# Notebook: redesigning a minibinder against an HtrA protease/chaperone protein

The target is an HtrA protease/chaperone protein from Rubrobacteraceae, possibly a single domain of it.

Target sequence: MPSEVAWRVAGALEERGSVKRGYLGILSQPVHLPSAQSAGLGEGRGGLLVVGVEDGSPAGKGGMLLGDILVSLDATPVADTDELQALLTGGRVGREVPVDVVRGGELQTLRVTIGERG

Starting binder: MSPHLKIIFKNLFKQLKKYLPQKEVVKEVNKLDKQIDEPAKKMFKKIDKFFKKLRKKIKSPEVKRRAFFFQTLLYNFEENGSDEFFHIYHQ

Predicted starting complex, target first:
Amino acid sequence: MPSEVAWRVAGALEERGSVKRGYLGILSQPVHLPSAQSAGLGEGRGGLLVVGVEDGSPAGKGGMLLGDILVSLDATPVADTDELQALLTGGRVGREVPVDVVRGGELQTLRVTIGERG
Amino acid sequence: MSPHLKIIFKNLFKQLKKYLPQKEVVKEVNKLDKQIDEPAKKMFKKIDKFFKKLRKKIKSPEVKRRAFFFQTLLYNFEENGSDEFFHIYHQ
Repeated sequence: MPSEVAWRVAGALEERGSVKRGYLGILSQPVHLPSAQSAGLGEGRGGLLVVGVEDGSPAGKGGMLLGDILVSLDATPVADTDELQALLTGGRVGREVPVDVVRGGELQTLRVTIGERG
Repeated sequence: MSPHLKIIFKNLFKQLKKYLPQKEVVKEVNKLDKQIDEPAKKMFKKIDKFFKKLRKKIKSPEVKRRAFFFQTLLYNFEENGSDEFFHIYHQ
């Protein structure tokens, strides 16, 4: 195997035991965006509807609101819960990252500091 | 429409009135509620027209956000059905 592939495989085998899990503090539900009026991202695009924000959470402190549709974290598109969970597992604890949401049909970028799952 | 679907629409109407309590909005929601016995497809169309009218009249960002939330829920409920739509995840 190429050396960069081998080192990525070794890193993946160690990830669960050595990498802290990040957290936002939201209750989410996978959704598809309605029509093109939803911020021009296109009908049927996947995202995560925020149906709850925990008090004092990273999401709350970053300005996420109930009804936001999370569509990107740290400039990476998010279409479902597995994609978001993978990004949160990826060693972002303590980092302030851009989070794109669709709010009231408009795209907005928030700054959220990723919390540590307790 | 089915009894299960009537319950879902009635809950939607209750939540719409709770989070969009303007007199004009409540009046329109009450009109929809009076039509609850119509076929489900017709009710979906009426609710879509309701949100289109509301978007034209909405000036408050808060009202826009709340209306968008309900519009998104309805779109996904009509498209996906009930079972998958009710799963909520902590993240």

Structures and binding outcomes alike are computed from modelled interfaces; none is measured.

## Arg65Met + Leu73Tyr + Gln91Ser

The starting binder is the first template. On its helix 4, Arg65 rests on target Leu65 and Arg103, its side chain hydrogen-bonding the backbone of target Leu66, while Leu73 packs against target Leu49. On the C-terminal strand, Gln91 pairs backbone to backbone with target Leu24, Gly25 and Ile26; its side chain reaches Ser28, Thr81 and Leu84.

With these swaps applied, binding to the target is presumably maintained. Met65 keeps its packing but loses the hydrogen bond, Tyr73 adds target Gln29, and Ser91 still pairs with Gly25 and Ile26. Small losses and gains seem to offset each other. The template stays as it was.

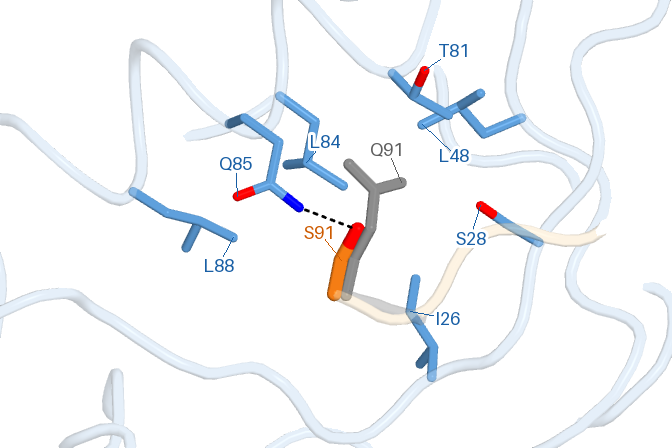
Close-up of Gln91Ser near target Ile26, Ser28, Thr81 and Leu84, with the old side chain gray, the new one orange and target residues blue. In every panel, a dashed line is a polar contact in that particular model; the text goes by what most predictions agree on, which may be fewer bonds.

## Leu73Gln + Tyr89Trp

Leu73 covers target Leu49. Tyr89, on the binder's strand, pairs with the backbone of target Ser28 and lays its ring on Pro30 and Thr81.

The candidate shows poorer predicted binding, and neither new residue settles into a clear placement. Polar Gln73 is probably a weaker partner for Leu49 than leucine was, but the larger Trp89 could equally be at fault. The template is kept.

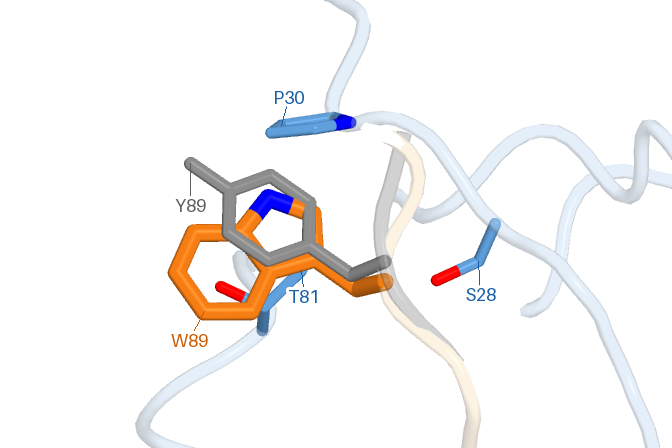
Close-up of Tyr89Trp beside target Ser28, Pro30 and Thr81.

## Phe68Tyr + Ile88Phe

Phe68, on helix 4, packs on target Ile69, Val102, Gly104 and Gly105. Ile88, in the loop before the strand, sits against target Leu27 and Val51.

The pair yields a binder predicted to grip the target just as firmly as the template. Tyr68 now meets target Gln37 and Gly104, and Phe88 holds Val51 while trading Leu27 for Gln29. Both positions stay largely hydrophobic, which may be why little changes. Neither swap is carried forward.

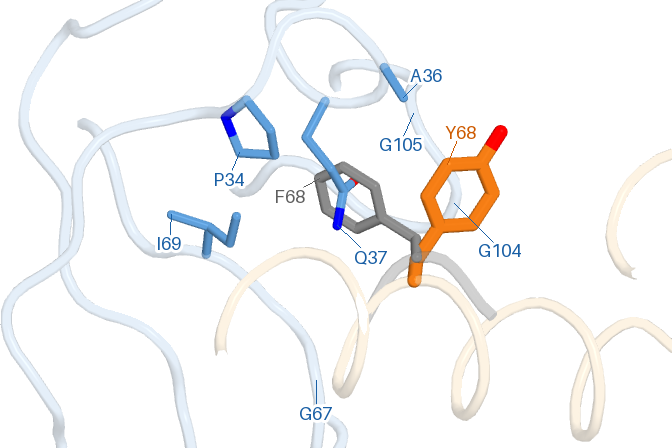
Close-up of Phe68Tyr with target Gln37, Ile69, Gly104 and Gly105.

## Leu73His + Ile88Arg

Both old side chains are greasy: Leu73 on target Leu49, Ile88 on Leu27 and Val51.

Upon these swaps, the complex is predicted to form less readily, with no reliable position for either new side chain. A charged arginine is likely a poor match for Leu27 and Val51, though His73 may share the blame. The template stands.

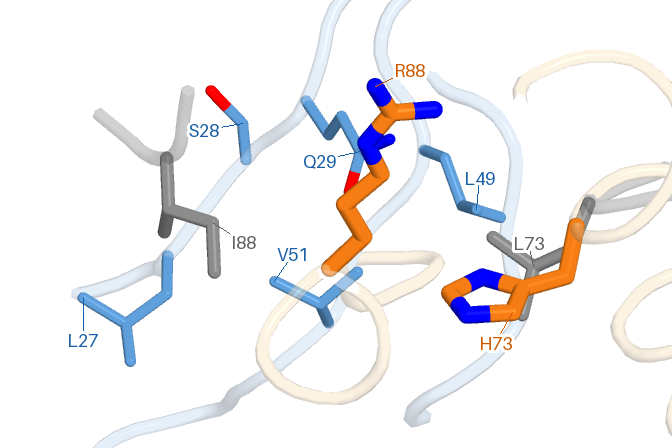
Ile88Arg and Leu73His laid onto the earlier design's pose, with target Leu27, Gln29, Leu49 and Val51.

## Asn76Ser + Phe85Leu

Asn76, on helix 4, touches target Val31 and His32, and its side chain hydrogen-bonds the backbone of His32. Phe85, in the loop, offers target Gln29 both a backbone hydrogen bond and its ring.

Carrying these swaps, the complex appears less stable than the template in the predictions, and the model leaves both residues unresolved. Serine is shorter than asparagine and may not reach His32. The template does not change.

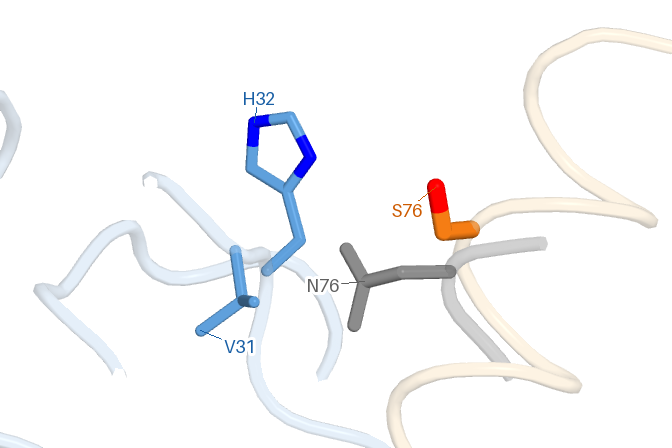
Asn76Ser laid onto the earlier design's pose, beside target Val31 and His32.

## Phe69Gln + Glu79Phe + Gln91Asn

Phe69 lies on helix 4 against target Leu49, Val51, Leu66 and Gly67. Glu79 only grazes target His32. Gln91 is the strand residue paired with Leu24, Gly25 and Ile26.

If we introduce all three, what we expect to see is looser binding, with no dependable placement for the new residues. Replacing a large aromatic ring with polar glutamine probably costs hydrophobic contact at position 69, although the swaps are not separated. The template is retained.

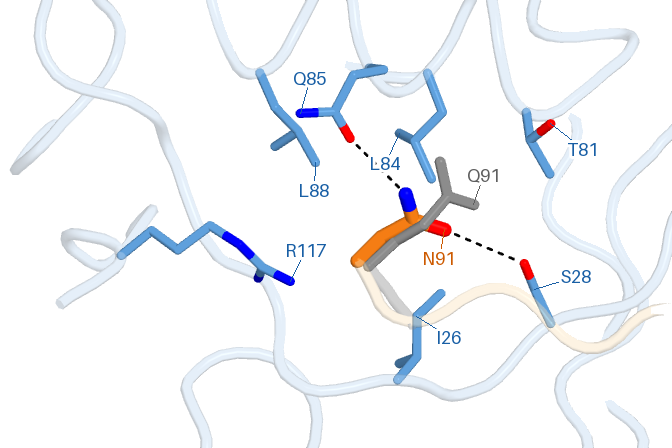
Close-up of Gln91Asn with target Ile26, Ser28, Thr81 and Leu84.

## Lys64Arg + Thr72Ser

Lys64 sits at the edge of the interface, just reaching target Gly104. Thr72, further along helix 4, packs on target Val31 and Ile69.

With both swaps applied, binding is presumably reduced, and the variant's contacts cannot be read with confidence. Arg64 keeps the positive charge, whereas Ser72 loses a methyl group that could have served Val31 and Ile69. That makes Ser72 the likelier culprit, not a proven one. The template remains.

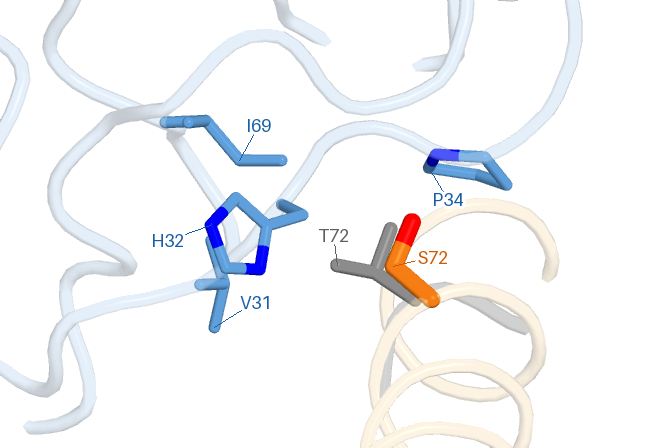
Thr72Ser laid onto the earlier design's pose, near target Val31, His32 and Ile69.

## Phe69Trp + Leu73Tyr

Here Phe69, against target Leu49, Val51, Leu66 and Gly67, becomes a larger aromatic, and Leu73 leaves target Leu49 for tyrosine.

The candidate shows unchanged predicted binding. Trp69 keeps all four of Phe69's partners, while Tyr73 finds no lasting contact. Neighbouring Phe68 loses target Ile69, Val102 and Gly105, and Thr72 gains a hydrogen bond to Gln37. An aromatic side chain evidently still fits at 69 in the model. The template is not replaced.

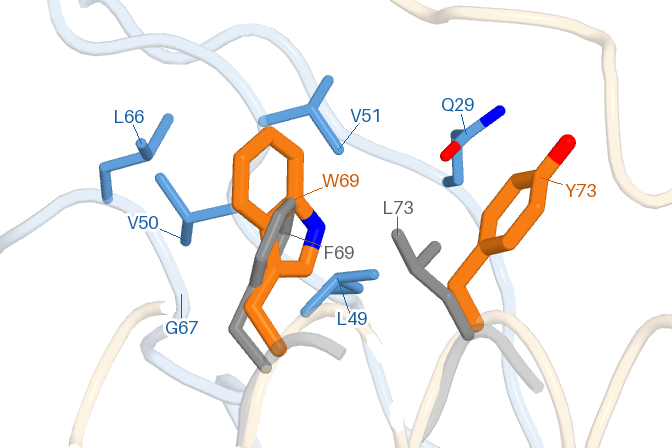
Close-up of Phe69Trp and Leu73Tyr with target Leu49, Val51, Leu66 and Gly67.

## Arg65Trp + Asn76Asp + Ile88Ala

Arg65 serves target Leu65, Leu66 and Arg103; Asn76 serves Val31 and His32; Ile88 fills in against Leu27 and Val51.

This trio yields a binder predicted to grip the target less firmly than the template, with no trustworthy contacts to inspect. Alanine offers less hydrophobic surface than isoleucine, a plausible part of the loss, but any of the three could contribute. The template holds.

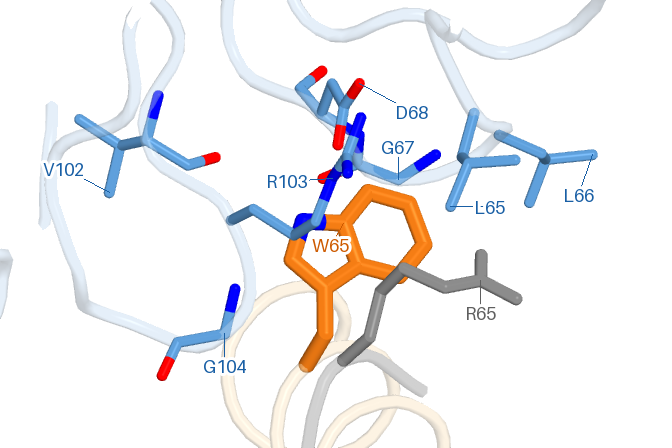
Arg65Trp laid onto the earlier design's pose, with target Leu65, Leu66 and Arg103.

## Leu73Gln + Gln91Leu

Leu73 again gives up its place on target Leu49. Gln91's side chain has hydrogen bonds to lose, to target Ser28 and to the backbone of Thr81.

Upon these swaps, the complex is predicted to form less readily, and the new side chains have no clear location. Gln73 has now appeared in two weaker candidates, which fits a preference for a less polar residue over Leu49, but Leu91 is not cleared. The template is unchanged.

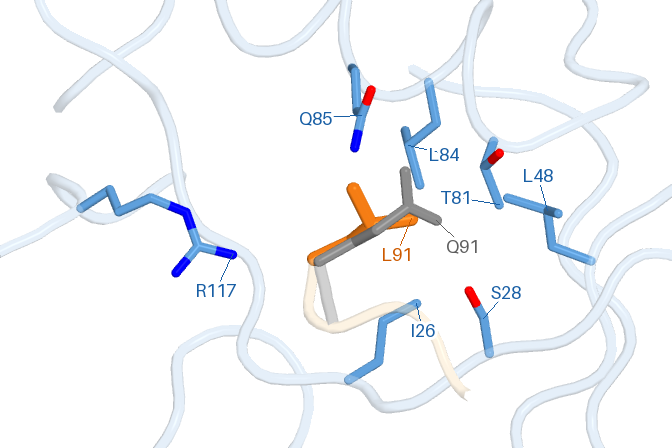
Close-up of Gln91Leu with target Ile26, Ser28, Thr81 and Leu84.

## Phe69Leu + Thr72Phe + Asn76Glu

Three helix 4 residues change together: Phe69 on target Leu49, Val51, Leu66 and Gly67; Thr72 on Val31 and Ile69; Asn76 on Val31 and His32.

Carrying them, the complex appears less stable than the template, by prediction, and its contacts stay undefined. Phe72 is much bulkier than threonine and may crowd the helix against the target. The other two swaps remain possible causes. The template is kept.

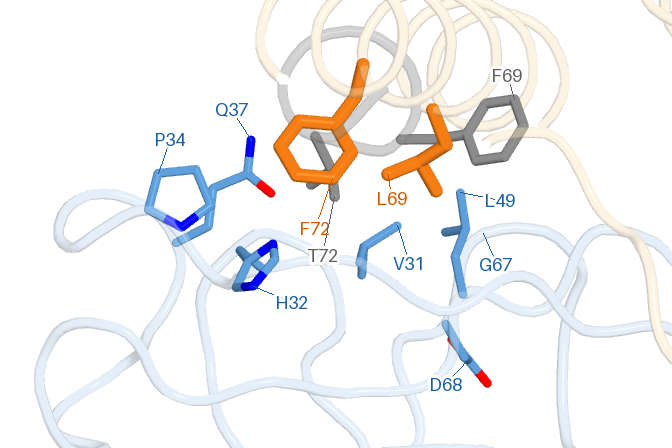
Close-up of Phe69Leu and Thr72Phe with target Val31, Gln37 and Leu49.

## Gln15Asp + Asn76Gln

Gln15, on helix 1, has no steady contact with the target. Asn76 holds target Val31 and His32.

If we introduce this pair, what we expect to see is much tighter binding. Asp15 now lies against target Leu66, and Gln76 keeps Val31. Elsewhere on helix 1, Ile8 packs on target Val51 and Asn11's side chain hydrogen-bonds that residue's backbone. Thr72 moves from Val31 to Leu49, and Tyr75 loses His32 and Leu33. Firmer engagement of helix 1 may help, but the contacts do not fully explain so large a gain. Both swaps enter the template.

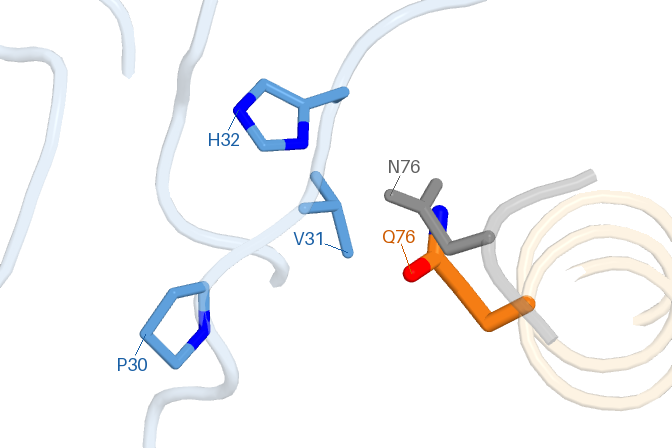
Close-up of Asn76Gln beside target Pro30, Val31 and His32.

## Ile8Phe + Phe86Tyr + Ile88Gln

In the new template, Ile8 packs on target Val51, Phe86 on Gln29, and Ile88 on Leu27 and Val51.

With these swaps applied, binding is presumably reduced by a wide margin. Phe8 and Tyr86 have no steady partners. Gln88 keeps Leu27 and Val51 and even gains a hydrogen bond to Gln29. Yet Asn11 loses the Val51 backbone, Asp15 loses Leu66, and His87 loses its backbone hydrogen bond to Gln29. The larger Phe8 may disturb helix 1's fit. The template stays.

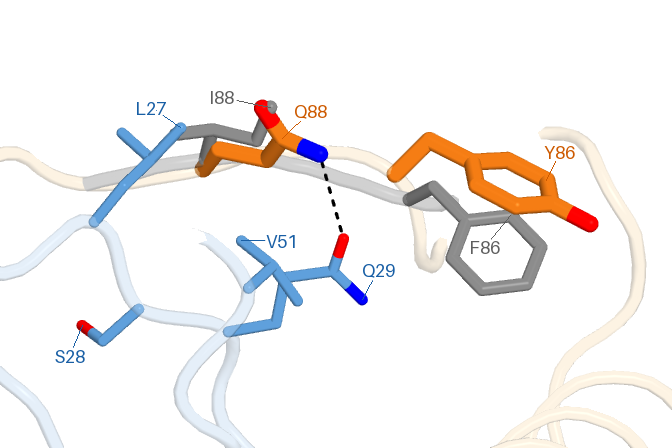
Close-up of Ile88Gln and Phe86Tyr with target Leu27, Gln29 and Val51.

## Arg55Lys + Arg66Leu + Gln91Ile

Arg55, on helix 3, and Arg66, on helix 4, make no steady contact with the target. Gln91 pairs with target Leu24 and Ile26, and its side chain bonds to Ser28 and the Thr81 backbone while packing on Thr81 and Leu84.

The candidate shows better predicted binding. Ile91 gives up the side-chain hydrogen bonds but pairs with Gly25 and Ile26 and still covers Thr81 and Leu84, where a hydrophobic residue is at home. Binder Leu66 merely brushes target Leu66, Lys64 gains Gly104, and Tyr89 adds a backbone hydrogen bond to Ser28. No single swap can claim the gain. All three join the template.

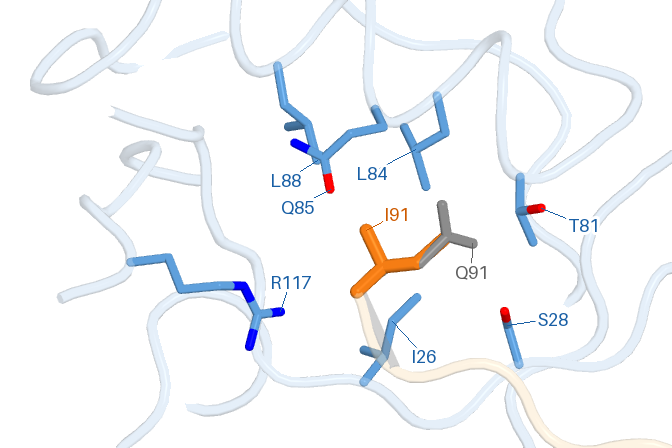
Close-up of Gln91Ile with target Ile26, Ser28, Thr81 and Leu84.

## Arg65Trp + Phe86Ser

Arg65 still bridges target Leu65, Leu66 and Arg103; Phe86 now only skims Gln29.

The pair yields a binder predicted to grip the target far less firmly than the template. Trp65 keeps Leu65 and the hydrogen bond to Leu66's backbone but drops Arg103, and Ser86 touches nothing steadily. Nearby, Lys64 loses its salt bridge with target Glu106, a likely cost that a new one between Lys14 and Asp55 does not seem to repay. The template is untouched.

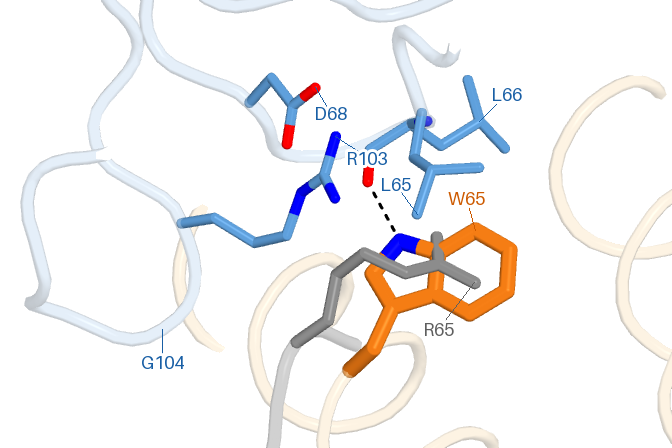
Close-up of Arg65Trp with target Leu65, Leu66 and Arg103.

## Ile88Val + Ile91Asn

Ile88 packs on target Leu27 and Val51; Ile91 pairs with Gly25 and Ile26 and covers Thr81 and Leu84.

Upon these swaps, the complex is predicted to form as readily as before. Val88, slightly smaller but still hydrophobic, keeps both partners. Asn91 pairs with Leu24, Gly25 and Ile26 and bonds to Ser28, though it leaves Thr81. Preserved strand pairing probably helps offset the lost packing. The template does not move.

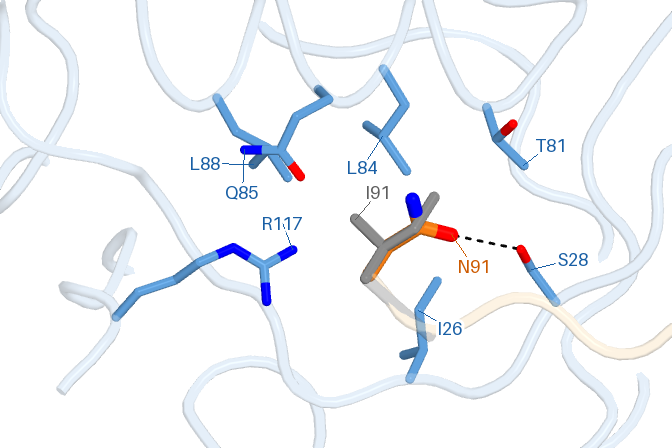
Close-up of Ile91Asn with target Ile26, Ser28, Thr81 and Leu84.

## Tyr89Val + Ile91Asp

Tyr89 pairs with target Ser28 and packs on Pro30 and Thr81, next to Ile91 on the strand.

Carrying these swaps, the complex appears as stable as the template in the predictions. Val89 keeps the Ser28 pairing and Thr81 but loses Pro30. Asp91 pairs with Leu24, Gly25 and Ile26, stays on Leu84 and bonds to Gln85. Again, the retained backbone pairing may cushion the change. Neither swap is adopted.

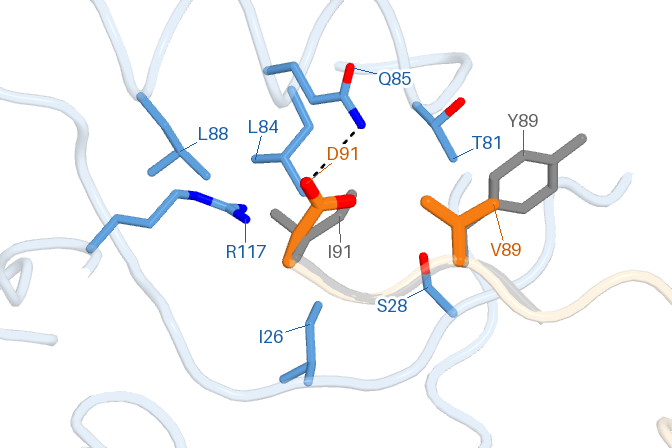
Close-up of Ile91Asp and Tyr89Val with target Ser28, Pro30, Thr81 and Gln85.

## The best design

The overall best is the template carrying Gln15Asp, Asn76Gln, Arg55Lys, Arg66Leu and Gln91Ile, predicted to bind far better than the starting binder.

Final binder: MSPHLKIIFKNLFKDLKKYLPQKEVVKEVNKLDKQIDEPAKKMFKKIDKFFKKLKKKIKSPEVKRLAFFFQTLLYQFEENGSDEFFHIYHI

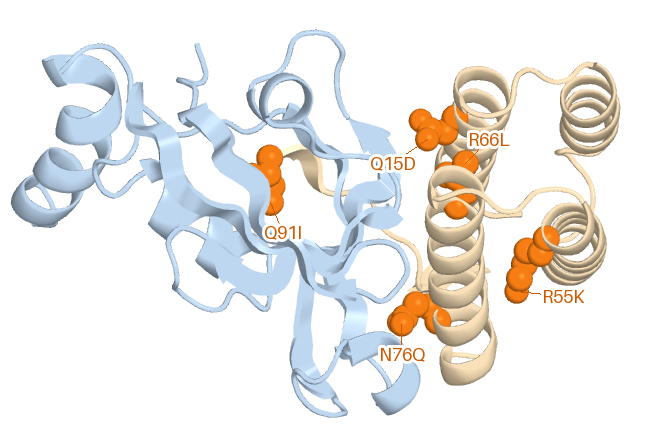
The whole final complex, target pale blue and binder pale orange, with the side chains that differ from the start as orange spheres.

## What this target wants from a binder

The predictions favor a hydrophobic helix 4 face. Position 69 wants a large aromatic over target Leu49, Val51, Leu66 and Gly67: tryptophan holds even, while glutamine and leucine appear only in weaker combinations. Position 68 accepts phenylalanine or tyrosine. At 73, leucine or tyrosine is safer than glutamine or histidine. Threonine is the best choice seen at 72, and glutamine at 76, where serine, aspartate and glutamate all accompany losses.

At the edge, Arg65 can become methionine without predicted harm, but tryptophan twice accompanies weaker binding. Keeping Lys64 near target Glu106 looks prudent.

In the loop, position 88 favors isoleucine, valine or phenylalanine against Val51; arginine, alanine and glutamine come with losses. The strand needs its backbone pairing with target Gly25, Ile26 and Ser28. Given that, position 91 tolerates varied side chains, with isoleucine in the best design, and 89 accepts valine or tyrosine. On helix 1, Ile8, Asn11 and Asp15 are worth preserving.

Because swaps always came in groups, these are leanings rather than isolated effects.